A binder at this site on 6-carboxy-5,6,7,8-tetrahydropterin synthase faces a problem of mixed chemistry: across its helices and loops, nonpolar side chains lie among charged and polar groups that are costly to strip of water. The designs below are variants of one nanobody, each made from and compared with the incumbent, the best design so far. Their structures are predictions, and their ranking rests on computed interface quality rather than measured affinity.

The target sequence is: MIIYKSFTFDSAHYLPEVQKGHKCGNMHGHTYSLKVFVSGEIDPVTCWFMDFEDLKNTINPVIARLDHQVLNEIEGLENPTTENVVIWIWNQIYSRLPELVKLELSETPGSGVIYEGR

The starting nanobody is: ELQLVESGGGLVQAGGSLTVSCAASGFDITLAKMGWSRQAPGKERELVAAINGIGWIVYADTVKGRFTISRDNAKNTLYLQMNSLKPEDTAMYYCAALYRDVDARDPSPYFYWGQGTQVTVSG

Numbering is sequential along each chain and follows no antibody scheme. All replacements are in the binder.

The first design combines L31→S in CDR1 with R100→F in CDR3. L31 rests against target S95 and R96, while R100 contacts target Y94 and P98 and hydrogen-bonds to Y94 and the backbone of L97, P98 and L100. The design ranks far lower, and no reliable binding pose emerges. Phenylalanine cannot supply arginine's hydrogen bonds, a likely cause, although serine also offers less packing surface than leucine.

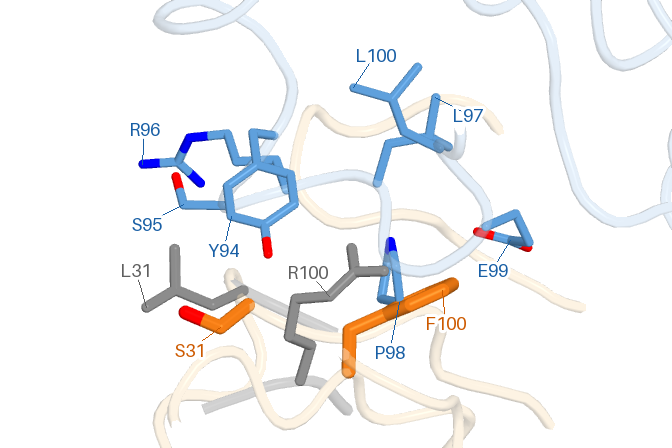
R100→F and L31→S overlaid on the incumbent's pose, with old side chains gray, new ones orange and target residues Y94 to L100 blue. In every panel, a dashed line is a polar contact in that particular model; the text follows the consensus of the predictions, so the two can differ.

In another design, I54→D alters a CDR2 contact with target T58 and I93, and F111→H a CDR3 contact with target D43, T46 and W48. The result is a much poorer predicted binder that cannot be placed with confidence. Burying a carboxylate against isoleucine is plausibly costly, but the two effects are not separated.

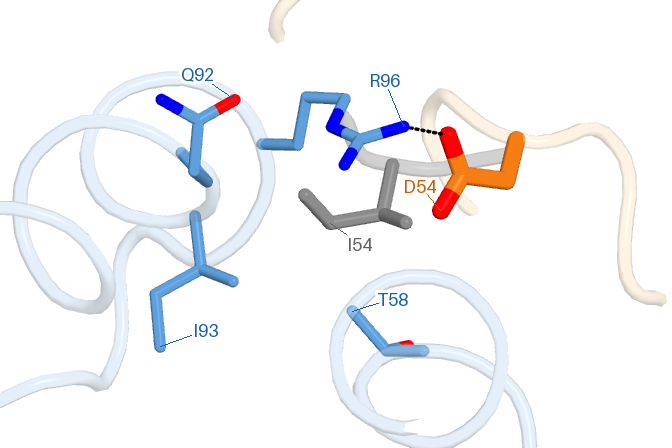
I54→D beside target T58, Q92, I93 and R96.

N52→S and G53→E change adjacent CDR2 residues. N52 hydrogen-bonds to target T58, and the backbone of G53 to that of target R96. The calculation strongly disfavors the pair and leaves the pose uncertain. Serine may fall short of T58, and glutamate may crowd a close approach between the backbones.

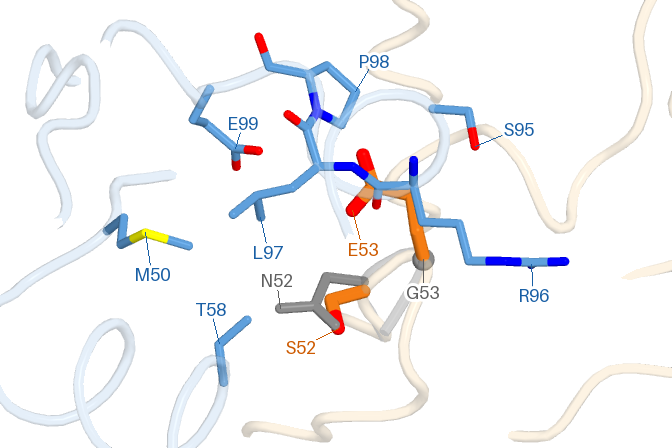
N52→S and G53→E overlaid on the incumbent's pose, near target T58 and R96.

I54→L reshapes the side chain lying on target T58 and I93, while P109→E replaces a CDR3 proline resting on target P98. This design ranks far below the incumbent, with no dependable geometry. Exchanging a rigid ring for a flexible acid is the more drastic change, though leucine's different branching could also matter.

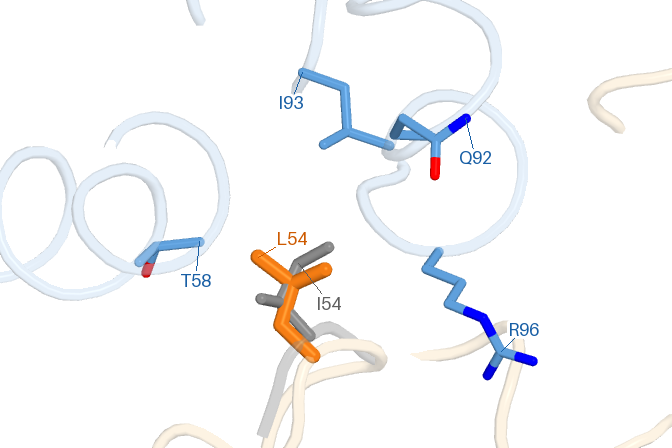
I54→L overlaid on the incumbent's pose, near target T58 and I93.

The next design carries M34→W, A50→E and L98→D, one in each CDR. M34 only grazes target W48, A50 sits against it, and L98 lies on target P98 and E99. Together they are predicted to destabilize the complex severely, and no clear pose remains. Acids beside an indole and a glutamate are probably unwelcome, and the added tryptophan may strain the nanobody itself.

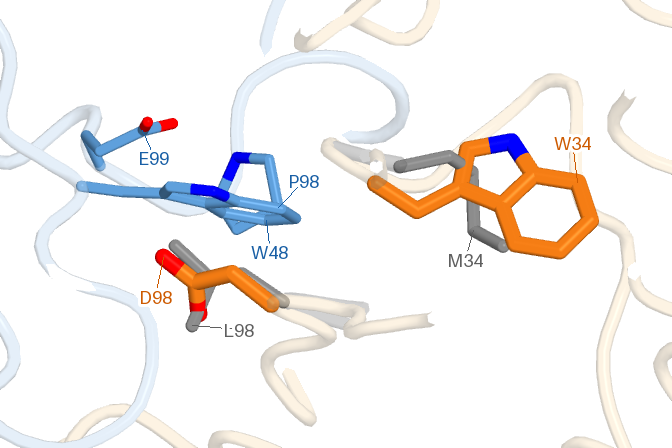
L98→D and M34→W overlaid on the incumbent's pose, with target W48, P98 and E99.

N52→S, at the hydrogen bond to target T58, is also paired with A96→V, where CDR3 meets target T46 and W48. The design is strongly disfavored and lacks a trustworthy pose. Valine may overfill a space suited to a methyl group, but the serine, now present in two low-ranking designs, could be sufficient.

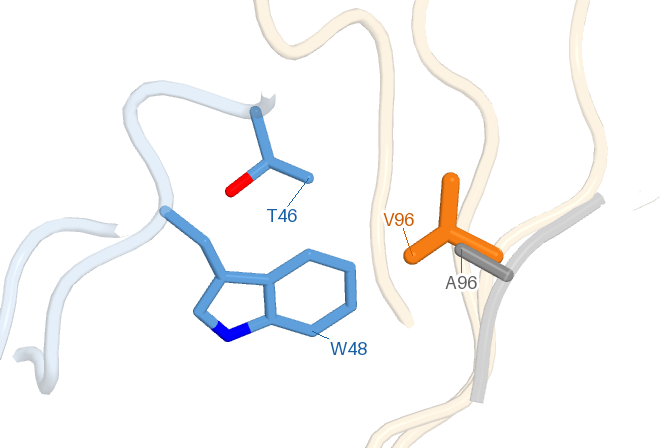
A96→V beside target T46 and W48.

K33→R and V58→R place arginines in CDR1 and CDR2. K33 lies against target W48 and forms a salt bridge with target E99, whereas V58 scarcely reaches target D54. The modelled interface improves, and this design becomes the incumbent. R33 preserves both interactions of the lysine. R58 adds packing against target W48, a hydrogen bond to the backbone of target F49 and a salt bridge with D54. These additions suggest that a longer, polar side chain suits position 58, although neither replacement is tested alone.

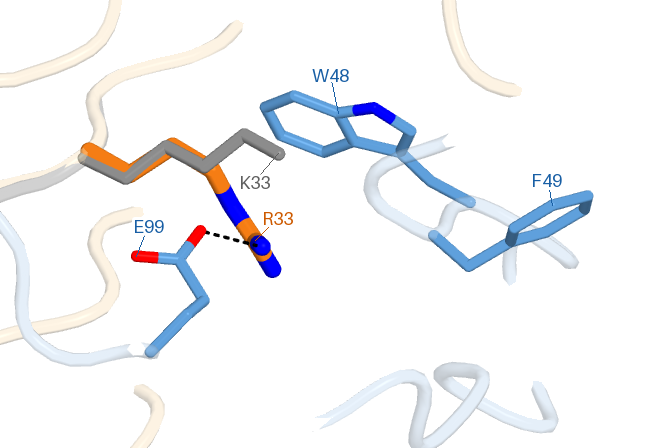
K33→R with target W48, F49 and E99.

On this background, A50→F enlarges the side chain against target W48, G53→A adds a methyl at the backbone bond to target R96, and L98→V shortens the side chain on target P98 and E99. The variant is a far poorer predicted binder, without a settled pose. Crowding at positions 50 and 53 and reduced reach at 98 are all plausible causes.

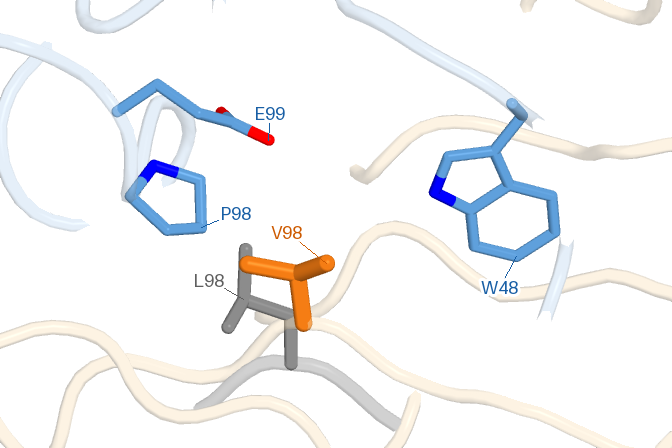
L98→V with target W48, P98 and E99.

L31→I changes the residue against target S95 and R96. It accompanies R100→Y, where the incumbent's arginine touches target Y94 and P98 and bonds to the P98 backbone. The design ranks much lower and its placement is unresolved. A tyrosine hydroxyl probably cannot reproduce the reach and bonding geometry of arginine, though isoleucine may contribute to the loss.

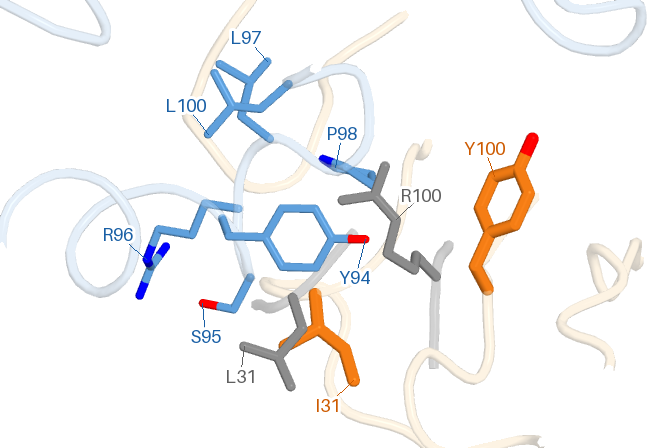
R100→Y and L31→I near target Y94, S95, R96 and P98.

N52→H replaces the hydrogen-bond partner of target T58, and Y99→W a CDR3 residue in marginal contact with target P98. The modelled interface deteriorates sharply. H52 now touches target L97 and bonds to target E99, while W99 stays peripheral. Elsewhere, binder L31 leaves target S95, and binder G53 and W56 lose their hydrogen bonds to target R96 and D54. The larger ring at position 52 may gain its new partners by displacing CDR2.

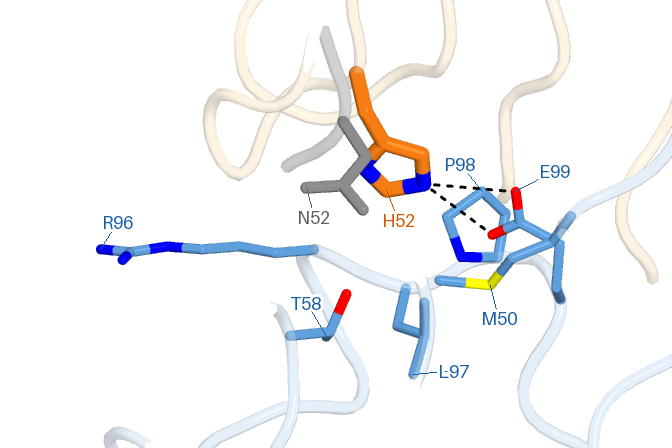
N52→H among target T58, R96, L97 and E99.

I54→Q, Y99→V and F111→N come together. In the incumbent, I54 contacts target T58, I93 and R96, Y99 brushes target P98, and F111 rests on target D43. The calculation heavily disfavors this combination and finds no convincing pose. As with aspartate earlier, a polar group at position 54 may suit I93 poorly, but both designs also alter F111.

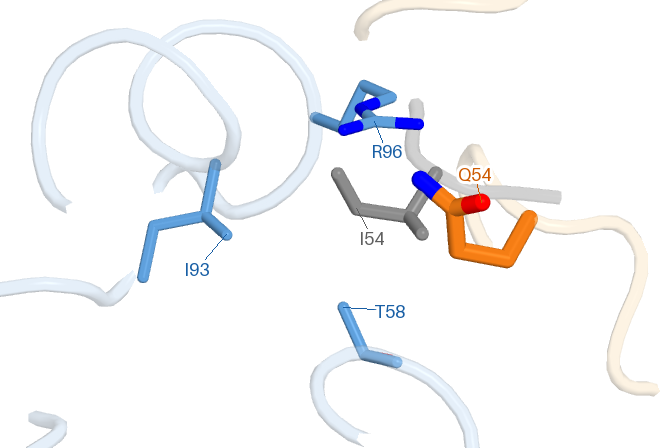
I54→Q beside target T58, I93 and R96.

W56→Q replaces a CDR2 tryptophan that hydrogen-bonds to target D54 and covers D54, N57 and T58. With it comes R100→F, at the contact with target Y94 and P98. A large destabilization of the complex is predicted, with no reliable pose. Loss of the arginine's bond to the target backbone could account for this, so little can be concluded about glutamine.

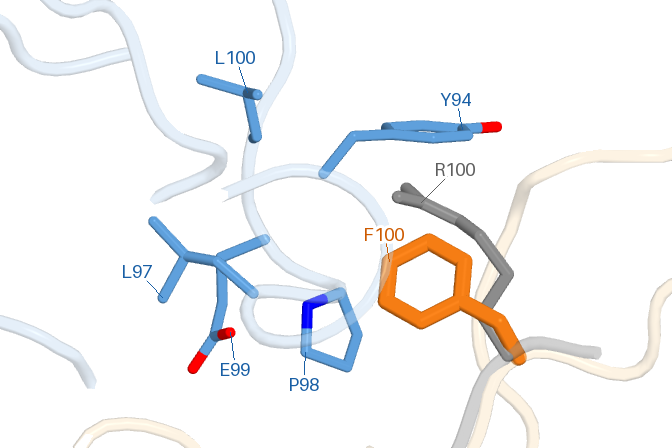
R100→F overlaid on the incumbent's pose, near target Y94, L97, P98 and L100.

V102→H and F111→H put histidines into CDR3, where valine meets target Y94 and S95 and phenylalanine meets target D43. The design ranks lower. H102 contacts target W90, Y94 and L100 and bonds to the backbone of Y94 and L97, while H111 adds a hydrogen bond to D43. Binder R45 and A96 also gain contacts, but R100 loses its packing against Y94. The contacts do not readily explain the decline; H102 may compete with R100 for the same loop.

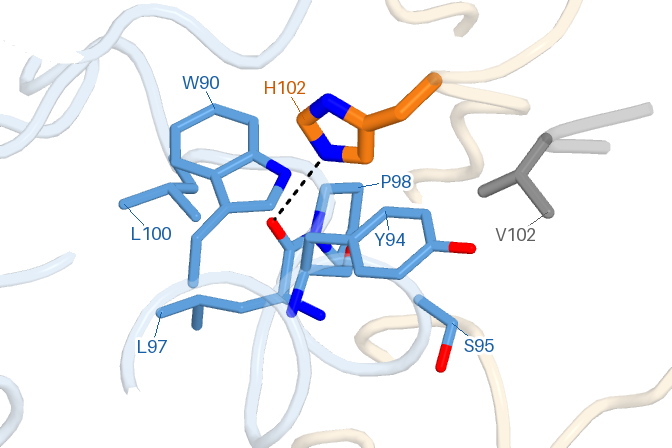
V102→H among target W90, Y94, L97 and L100.

L31→Y, G53→W and R100→T all alter residues facing that loop. L31 lies against target S95 and R96, G53 bonds to the R96 backbone, and R100 touches target Y94 and P98 while bonding to the P98 backbone. The variant is a much poorer predicted binder, with no well-defined placement. Threonine is probably too short to stand in for arginine, and the two aromatic rings may obstruct the approach to R96.

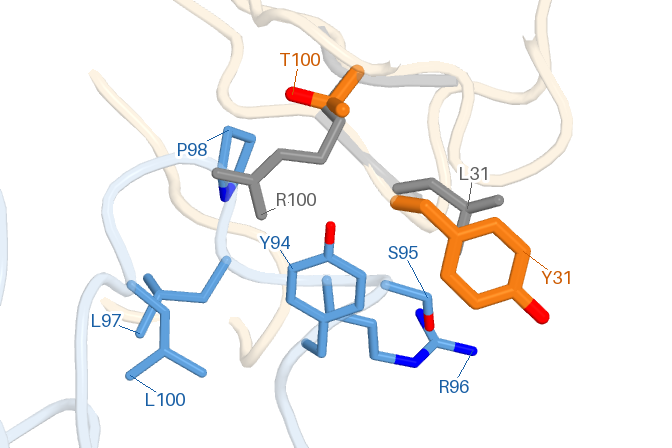
R100→T and L31→Y overlaid on the incumbent's pose, near target Y94, S95, R96 and P98.

A further design combines G35→S, I54→F and R58→H. G35, in CDR1, has no consistent target contact; I54 lies on target T58, I93 and R96; and R58 engages target W48, F49 and D54. The calculation favors this design, which takes over as incumbent. F54 keeps the isoleucine's partners and also reaches target V62. H58 gives up the salt bridge and the F49 bond but touches and hydrogen-bonds to both W48 and D54, while S35 still has no steady partner. Binder R100 regains its bond to target Y94, and L31 loses its packing on R96. Broader nonpolar coverage at 54 and well-placed polar bonds at 58 may both contribute.

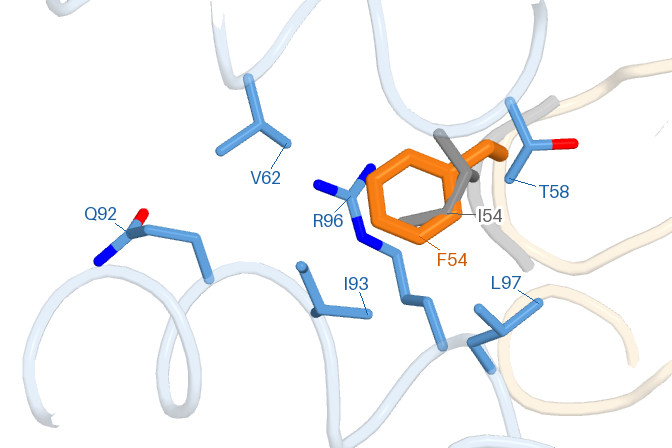
I54→F among target T58, V62, I93 and R96.

W56→V shrinks the residue that bonds to target D54 and lies over D54 and N57, and V102→I lengthens the one against target Y94 and S95. This is a better predicted binder, and both replacements are carried forward. V56 contacts target D54, N57 and T58 without the hydrogen bond, and I102 keeps the valine's partners. The backbone bond of binder G53 disappears, as does the packing of F54 on target V62 and of H58 on D54. The gain is therefore not evident from the contacts, although a closer steric fit is possible.

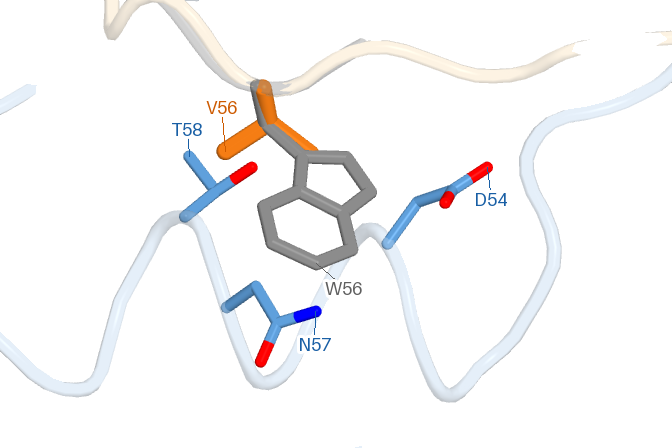
W56→V beside target D54, N57 and T58.

L31→V, R33→E and R100→L are introduced together. L31 now only skims target S95, R96 and P98; R33 lies on target W48 and pairs with target E99; and R100 bonds to target Y94 and the backbone of L97, P98 and L100. The design ranks far lower and yields no credible pose. Glutamate at 33 would be expected to repel E99, and leucine cannot make the hydrogen bonds of R100, so either could explain the result.

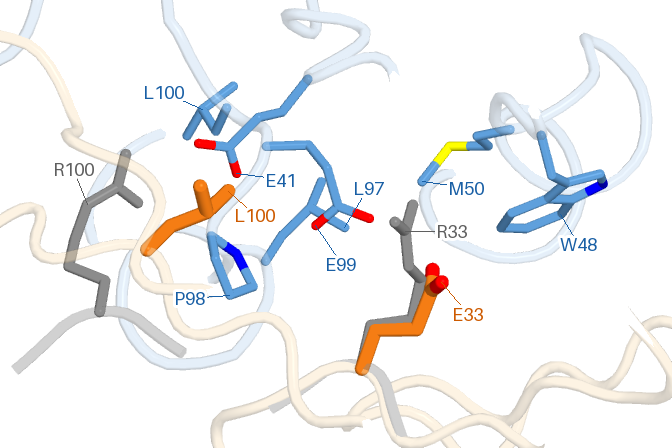
R100→L and R33→E overlaid on the incumbent's pose, near target W48, P98, E99 and L100.

The best design overall carries K33→R, G35→S, I54→F, W56→V, V58→H and V102→I. It ranks far above the starting nanobody, and its interface is predicted with confidence.

Its sequence is: ELQLVESGGGLVQAGGSLTVSCAASGFDITLARMSWSRQAPGKERELVAAINGFGVIHYADTVKGRFTISRDNAKNTLYLQMNSLKPEDTAMYYCAALYRDIDARDPSPYFYWGQGTQVTVSG

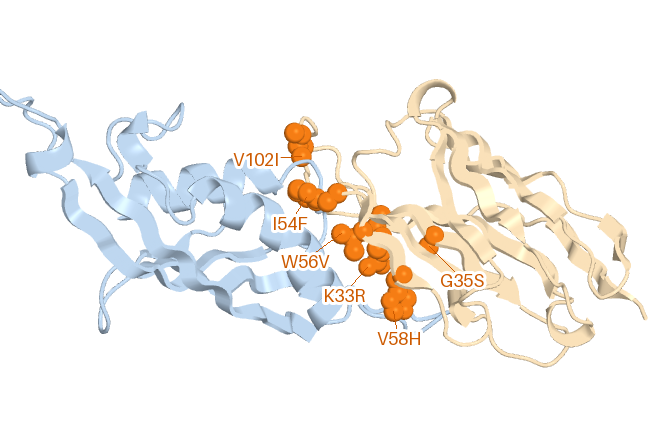
The whole final complex, with the target pale blue, the binder pale orange and the side chains that differ from the start as orange spheres.

Because replacements always come in groups, the preferences of single positions remain inferences. Along the target loop from Y94 to L100, the predictions favor arginine at binder position 100, bonding to Y94 and the backbone; every design without it ranks far lower. They also favor a positive charge at 33 opposite target E99, with nonpolar support from binder L98, I102 and P109. On the target helices, they favor asparagine at 52 bonding to T58, a large nonpolar residue such as phenylalanine at 54 against I93, and a polar side chain at 58 that spans target D54 and the nearby loop residue W48. A compact valine suffices at 56, and phenylalanine is retained at 111 beside target D43. The predictions argue against enlarging the small residues at binder positions 50, 53 and 96, placing polar groups at 54 or 111, and bringing acids close to target W48, P98 or E99.